# Fitting a helical minibinder to an arginine-rich surface

The site on this target, a DUF3253 domain-containing protein from leotiomyceta, posed a problem of both charge and shape. Several arginines and a lysine shared it with prolines, a tryptophan and a methionine. Charged groups give up favorable contacts with water when they are buried, so a binder had to accommodate them while also covering the nonpolar surface nearby.

Target sequence: MPTPQNPLHTHLIRLLDARAYPKTICPSEVARALSASELQALDASEWRDVMPAIREAVWEMRDRGEVEIMQRGEVLGSEVGLEDVRGPIRVRLVRGNES

Starting minibinder, 92 residues: LKKEIRKFANMVKKEMKKYAKSQAKKAGKNIQNYYDIAEEFEHLVENAVEALLKKYEGKVSKKVLAKFKKALEKITYKASEELIKVLKKLAQ

Co-folded model of the target and the binder:
């Protein structure tokens, strides 16, 4: 059974849903949305500690076709993996997934 | 709007250098930390971009506003790239 109650994923979805296309969010917005108790539950001392997990969640969502990842205003090609990306990224829901 | 773009570019460059100094010790020698710091800086600057766009909303055409936004975004991305380079230097 998947464990869907990850507060990190909850904040990621909430922020993505709230950001109107074509605007984006950045992963640090998700990290900074975590409360002290949520950070503690994730075994994190500070918000930066959860950045790797957020990036992983973002790439998983992209692989499912749910989001697109962008750099400098351009959508990253699907061939660019998490280990290949360099520099700041932005994330938004794929057009048509907004409600 | 050209004067606003120039003022914005100067301010962002100044703030980038200040931000780099404030974050250098936290960054250490870990390149991923530099990317995270640059991402956060871009976010802070984009808040300023949105405020500036709202200031001129309804005072210029939507076409002019879109050009203005594009120019401010270019400045933002350039500054974040420079920030990474400055952080690498300070970590030496």
């Amino acid at each position: 059974m998947p464990t869907p109650q990850n507060p990190l994923h909850t904040h990621l979805i909430r922020l993505l849903d709230a950001r109107a296309y074509p605007k984006t969010i950045c992963p640090s917005e998700v990290a900074r949305a975590l409360s002290a108790s949520e950070l503690q539950a994730l075994d994190a001392s500070e918000w930066r500690d959860v950045m790797p997990a957020i990036r992983e969640a973002v790439w998983e969502m992209r692989d499912r076709g749910e989001v697109e990842i962008m750099q400098r205003g351009e959508v990253l090609g699907s061939e660019v993996g998490l280990e290949d990306v360099r520099g700041p990224i932005r994330v938004r829901l794929v057009r048509g997934n907004e409600s | 709007l050209k004067k606003e773009i120039r003022k914005f570019a100067n301010m962002v460059k100044k703030e980038m250098k200040k931000y780099a100094k404030s974050q250098a010790k936290k960054a250490g020698k870990n390149i991923q930390n530099y990317y995270d710091i640059a991402e956060e800086f871009e976010h802070l600057v984009e808040n300023a971009v949105e405020a500036l766009l709202k200031k001129y909303e309804g005072k210029v055409s939507k076409k002019v506003l879109a050009k203005f936004k594009k120019a401010l975004e270019k400045i933002t991305y350039k500054a974040s790239e420079e920030l990474i380079k400055v952080l690498k230097k300070l970590a030496q």

All structures and outcomes described here were predicted by computation, and none was measured in an experiment.

The binder's helix 2 made most of the starting contacts, while helix 1 approached target R48 and helix 3 met target R72. Each round made one or two substitutions in the running best and was judged against it.

## The contacts with target R90 and R72

Round 1 introduced E46D in helix 2, and computed binding went up. The shorter aspartate kept the salt bridge to target R90, while binder E40 lost its bridge to target R48 and now lay against target S28 and R32. The shorter acid may have allowed the helix to sit more favorably, although the contacts did not establish this. E46D was carried forward.

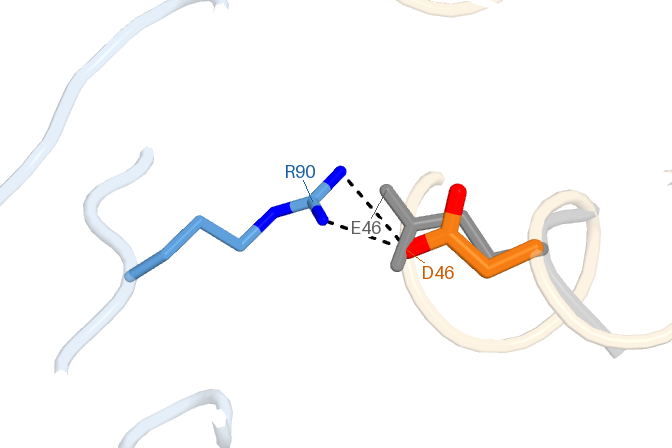
E46D beside target R90, with the old side chain in gray, the new one in orange and the target residue in blue. Only one of the repeated predictions is pictured each time, with dashes for its possible hydrogen bonds; the discussion ignores those that don't recur across predictions.

In round 2, Y77K in helix 3 gave a far poorer predicted binder. The tyrosine had rested against target R72, and with lysine the binder could not be placed reliably. Exchanging a broad ring for a positive charge beside an arginine probably cost packing and added repulsion.

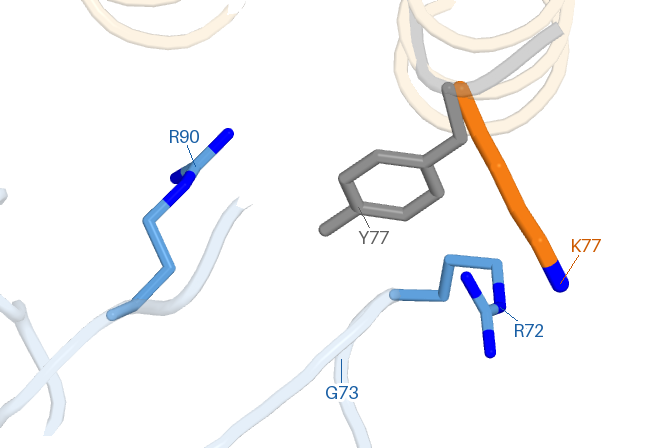
Y77K, overlaid on the earlier pose, near target R72, G73 and R90.

## The middle of helix 2 and its neighbors

The round 3 pair, K26A+E40H, came out ahead in the prediction. In helix 1, alanine removed a positive charge close to target R48 and only grazed that residue. In helix 2, histidine kept the hydrogen bond to target S28, replaced the salt bridge to target R32 with a hydrogen bond, and packed against both. Binder D36 also gained contact with target W47 and R48, and binder H43 formed a hydrogen bond to target E29. Relief of repulsion was a plausible cause, but neither substitution was tested alone. Both entered the running best.

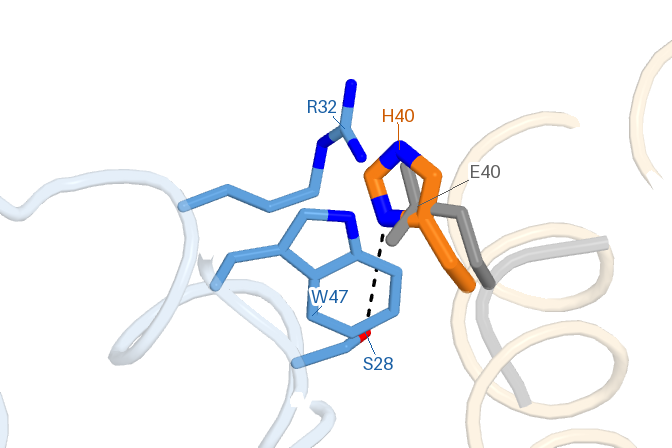
E40H among target S28, R32 and W47.

With E39D in round 4, computed binding went down sharply. Binder E39 had nestled against target C26, P27 and P88 and formed hydrogen bonds to the backbone of target S28 and I89. Aspartate retained only the bond to S28, and binder E50 lost its salt bridge to target K23. Since the charge was unchanged, the likely problem was reach: a side chain one methylene shorter no longer spanned both stretches of target backbone.

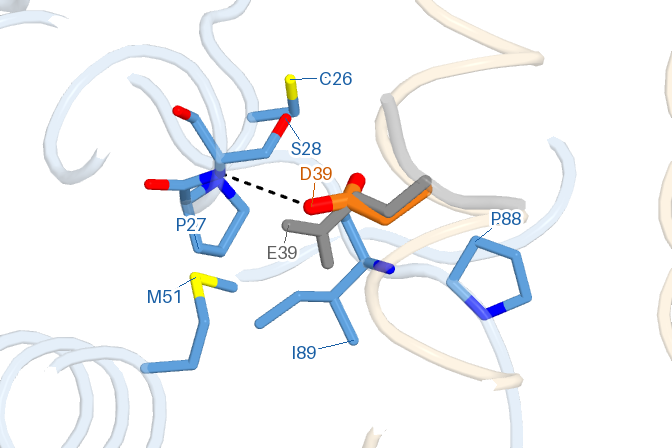
E39D with target C26, P27, S28, P88 and I89.

Round 5 combined H43M+E50G in helix 2 and was predicted to diminish binding greatly. Binder H43 had touched target C26 and hydrogen-bonded to target E29, and binder E50 had paired with target K23. No dependable pose emerged for the variant. Methionine lacks histidine's polar nitrogens, while glycine has no charge and tends to destabilize helices, so either could have been responsible.

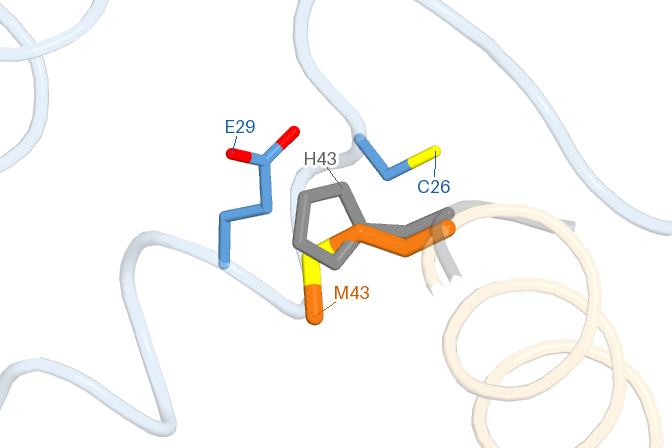
H43M, overlaid on the earlier pose, beside target C26 and E29.

E39K, in round 6, came out far behind in the prediction. The model could no longer settle on how the binder sat. Glutamate can accept hydrogen bonds from backbone amides, such as those of target S28 and I89, whereas lysine's charged amine cannot. Its positive charge probably also suited this basic surface poorly.

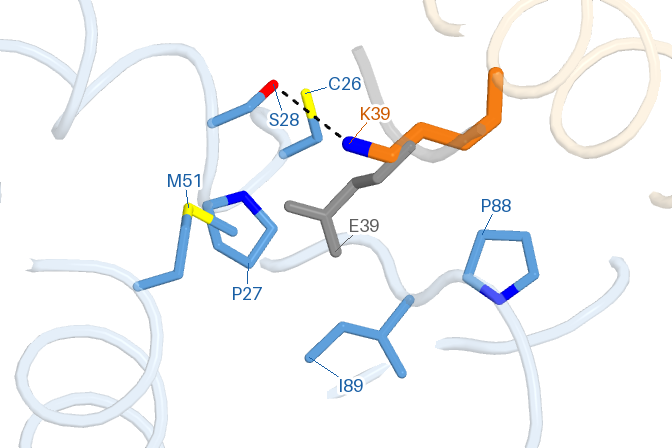
E39K among target C26, P27, S28, P88 and I89.

## The flanking arginines

Round 7 made Q32N+Y77D, and computed binding fell steeply. Binder Q32 in helix 2 had lain against target R55, and binder Y77 against target R72, but the variant's placement was uncertain. Neither a positive nor a negative replacement had now served at position 77, hinting that the ring mattered, though the shortening at position 32 could also explain this result.

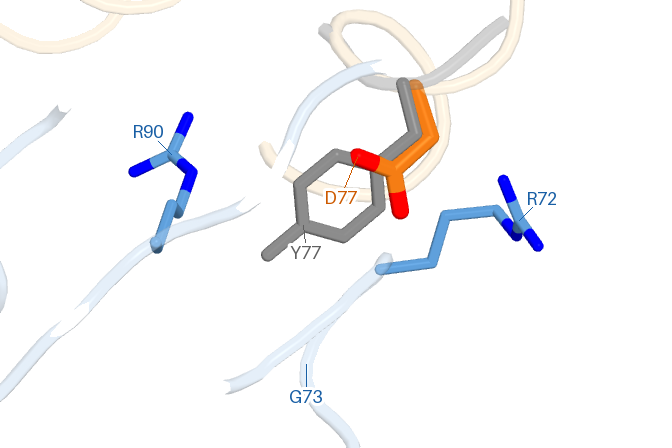
Y77D, overlaid on the earlier pose, near target R72, G73 and R90.

The D46Q variant of round 8 was a poorer predicted binder. Neutral glutamine scarcely met target R90, where aspartate had formed a salt bridge, and the bridge from binder E50 to target K23 also disappeared. Together with round 1, this suggested that position 46 benefited from a negative charge, preferably on a short side chain.

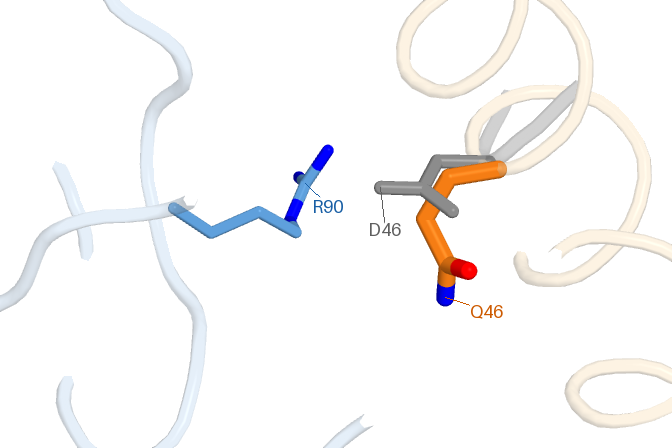
D46Q beside target R90.

## Around the target's P88 loop

In round 9, E39Q+E42Q was predicted to diminish binding. Both substitutions turned a helix 2 acid into an amide of similar size. Binder Q39 kept its packing, added target M51 and held the backbone bond to target I89, but lost the one to target S28. Binder Q42 still touched target P88 but no longer formed a salt bridge to target R90. Preserving shape apparently did not compensate for lost charge at one or both positions.

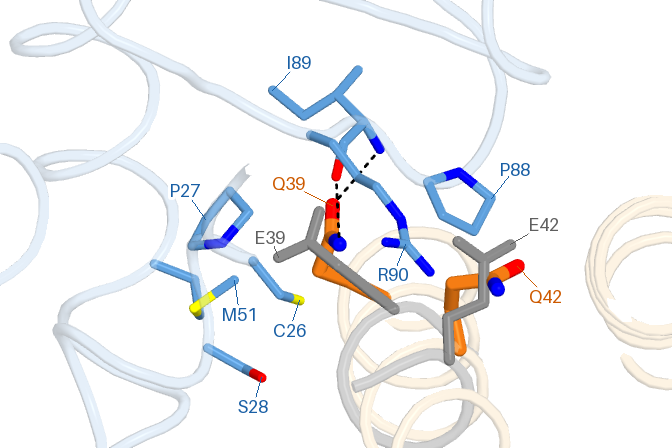
E39Q+E42Q with target P27, S28, M51, P88, I89 and R90.

Y35F+E39F followed in round 10 and gave a much poorer predicted binder. Binder Y35, in helix 2, had covered target R86 and G87, and the variant had no trustworthy pose. Position 35 lost only a hydroxyl, whereas position 39 received a bulky ring unable to reproduce glutamate's backbone hydrogen bonds. The latter seemed the likelier cause, though the pair did not separate them.

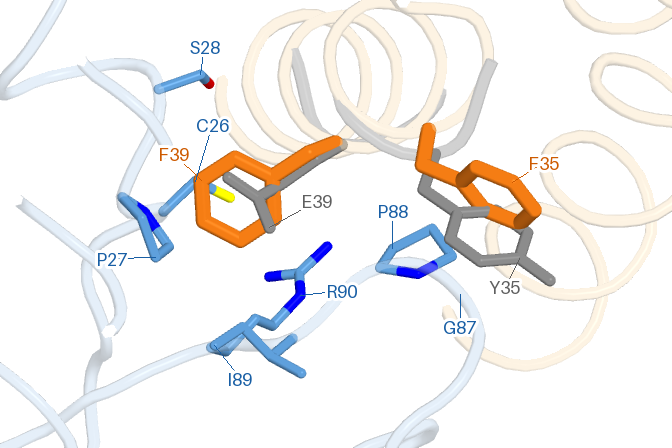
Y35F+E39F, overlaid on the earlier pose, near target P27, S28, G87, P88 and I89.

Computed binding dropped a long way with N33E+Y35L in round 11. Binder N33 had leaned on target R48, yet glutamate found no steady partner despite its complementary charge. Leucine at position 35 kept contact with target G87 but not R86, perhaps because it covered less of the loop than a flat ring. Binder D36 also lost its packing against target W47 and R48.

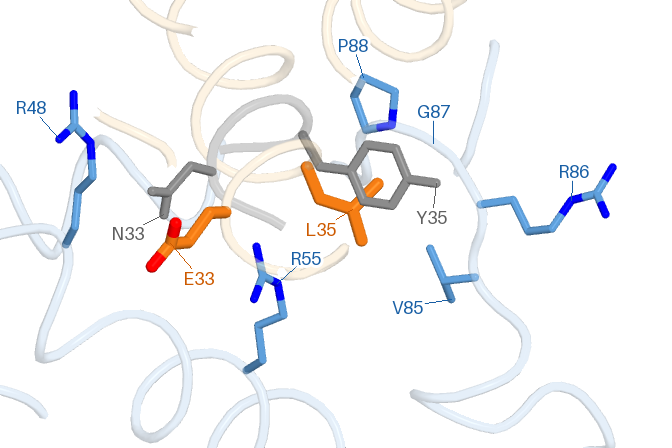
N33E+Y35L with target R48, R55, R86, G87 and P88.

Round 12 tested Q32E+E81Y, which came out behind in the prediction. Binder E32 gained a salt bridge to target R55, while position 81 in helix 3 exchanged its bridge to target R72 for packing against target R72 and P88. The new contacts may have been worth less than the old ones, but the contacts alone did not explain the decline.

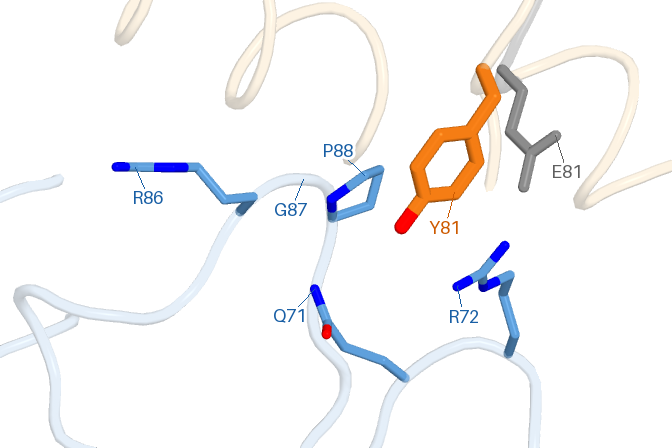
E81Y near target Q71, R72 and P88.

A38R+E42D, in round 13, was predicted to diminish binding severely. Binder A38 had just brushed target P88, while binder E42 had reached both that proline and target R90. The variant could not be docked with confidence. Arginine may have crowded the loop and repelled nearby positive charges, or aspartate may have been too short to keep both contacts.

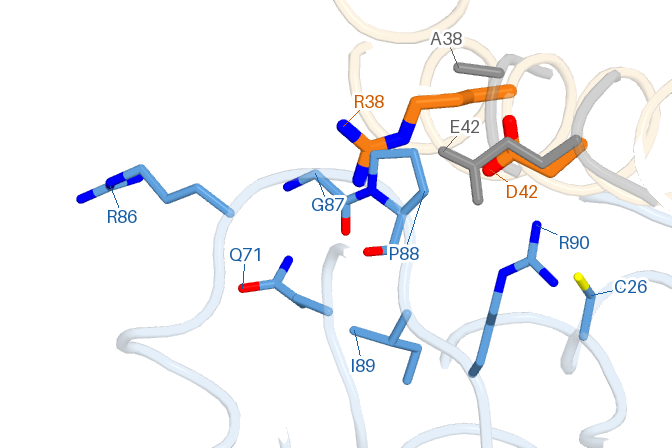
A38R+E42D, overlaid on the earlier pose, near target R86, G87, P88 and R90.

## The patch around target W47 and R48

Round 14 brought D36T+H40E, and computed binding went up markedly. Binder D36 had packed against target W47, R48 and M51 and formed a salt bridge to target R55. Threonine kept only W47 and M51, while binder Q32 now hydrogen-bonded to R55. At position 40, the restored glutamate kept the hydrogen bond to target S28 and regained the salt bridge to target R32.

Threonine offers a methyl group and is less costly to bury than a carboxylate, which may have suited the nonpolar patch. The recovered salt bridge could equally have contributed, so the gain belonged to the pair. Both substitutions joined K26A and E46D in the running best.

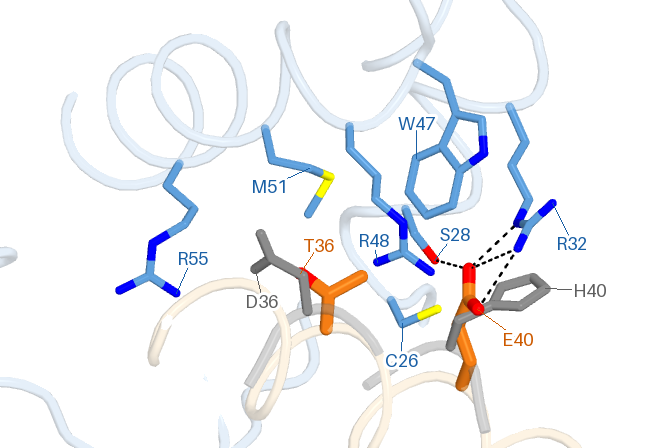
D36T+H40E with target S28, R32, W47, R48, M51 and R55.

In round 15, Q23Y in helix 1 produced a far poorer predicted binder. Glutamine had made only glancing contact with target R48, yet the tyrosine variant had no reliable placement. So slight a contact did not explain the loss, although the larger ring may have been hard to accommodate.

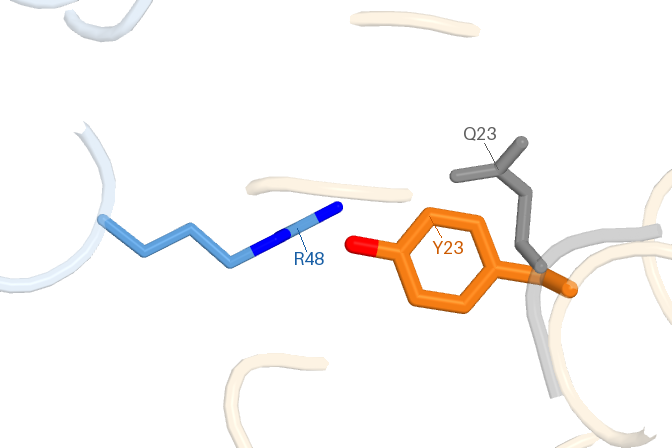
Q23Y, overlaid on the earlier pose, beside target R48.

## Between target P27 and I89

E39Q+E50D came out far behind in the prediction for round 16. Binder Q39 kept the backbone bond to target I89 and packed against target C26, P27, M51 and P88, but binder D50 no longer held target K23. The pose shifted, separating binder Y35 from target G87 and binder A38 from target P88. Lost charge at position 39, lost reach at position 50, or both may have caused the decline.

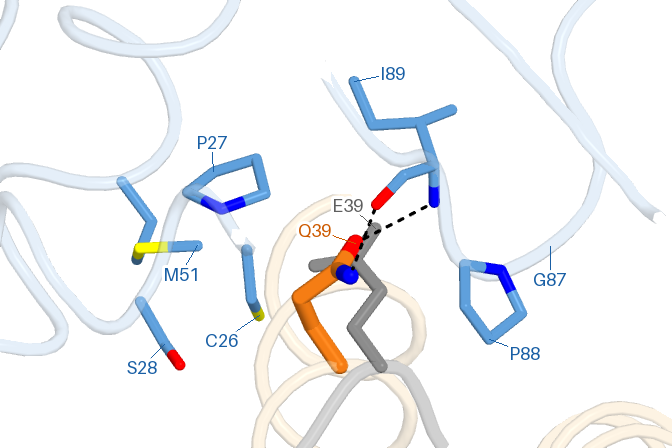
E39Q among target C26, P27, M51, P88 and I89.

Round 17 paired E39R+S80F, and computed binding went down steeply. Binder E39 had fitted against target P27, P88 and I89, while binder S80 in helix 3 had only skimmed P88. No convincing arrangement was found for the variant. The charge reversal resembled E39K and may have been sufficient, though phenylalanine could also have crowded the loop.

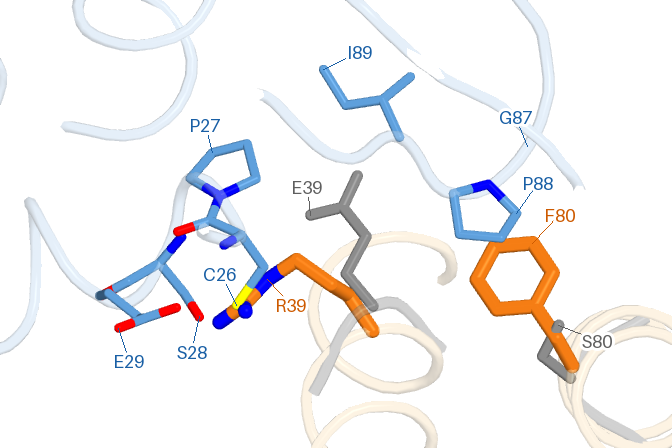
E39R+S80F, overlaid on the earlier pose, near target P27, S28, P88 and I89.

## The interface as a whole

The best design overall came from round 14 and was a far better predicted binder than the start, with a confidently modelled interface. Because position 40 had returned to glutamate, its net substitutions were K26A+D36T+E46D.

Final sequence: LKKEIRKFANMVKKEMKKYAKSQAKAAGKNIQNYYTIAEEFEHLVDNAVEALLKKYEGKVSKKVLAKFKKALEKITYKASEELIKVLKKLAQ

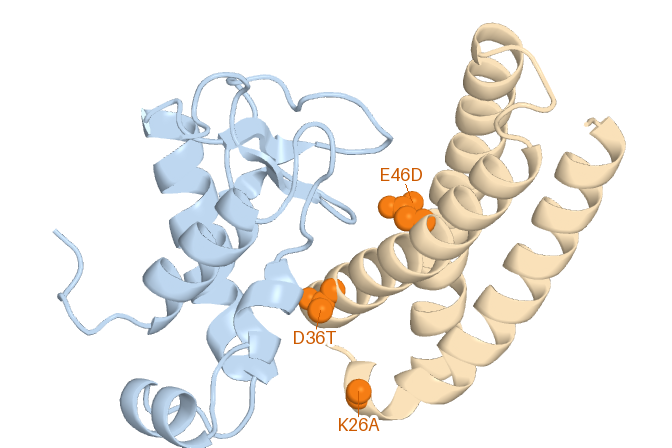
The final complex, with the target in pale blue, the binder in pale orange and the side chains that differ from the start as orange spheres.

The predictions favored a binder whose helix 2 presented acids of particular lengths. The clearest case was binder E39, which fitted between target P27 and P88 and hydrogen-bonded to the backbone of target I89. Every variant that replaced it fell behind. Binder E40 paired with target R32, binder E42 and the shorter D46 with target R90, and binder E50 with target K23. From helix 3, binder E81 paired with target R72.

Elsewhere, the favored design used uncharged side chains: binder T36 against target W47 and M51, binder Q32 at target R55, small alanines at positions 26 and 38, and binder Y35 and Y77 against target R86 and R72, respectively. Most of these preferences rested on paired substitutions and were less certain than those at positions 39, 46 and 77. The predictions argued against positive charge at binder positions 39 and 77, shortening E39, neutralizing D46, and adding bulk at the lightly touching positions 23, 38 and 80. Even on this basic surface, placing another acid near an arginine did not ensure better predicted binding.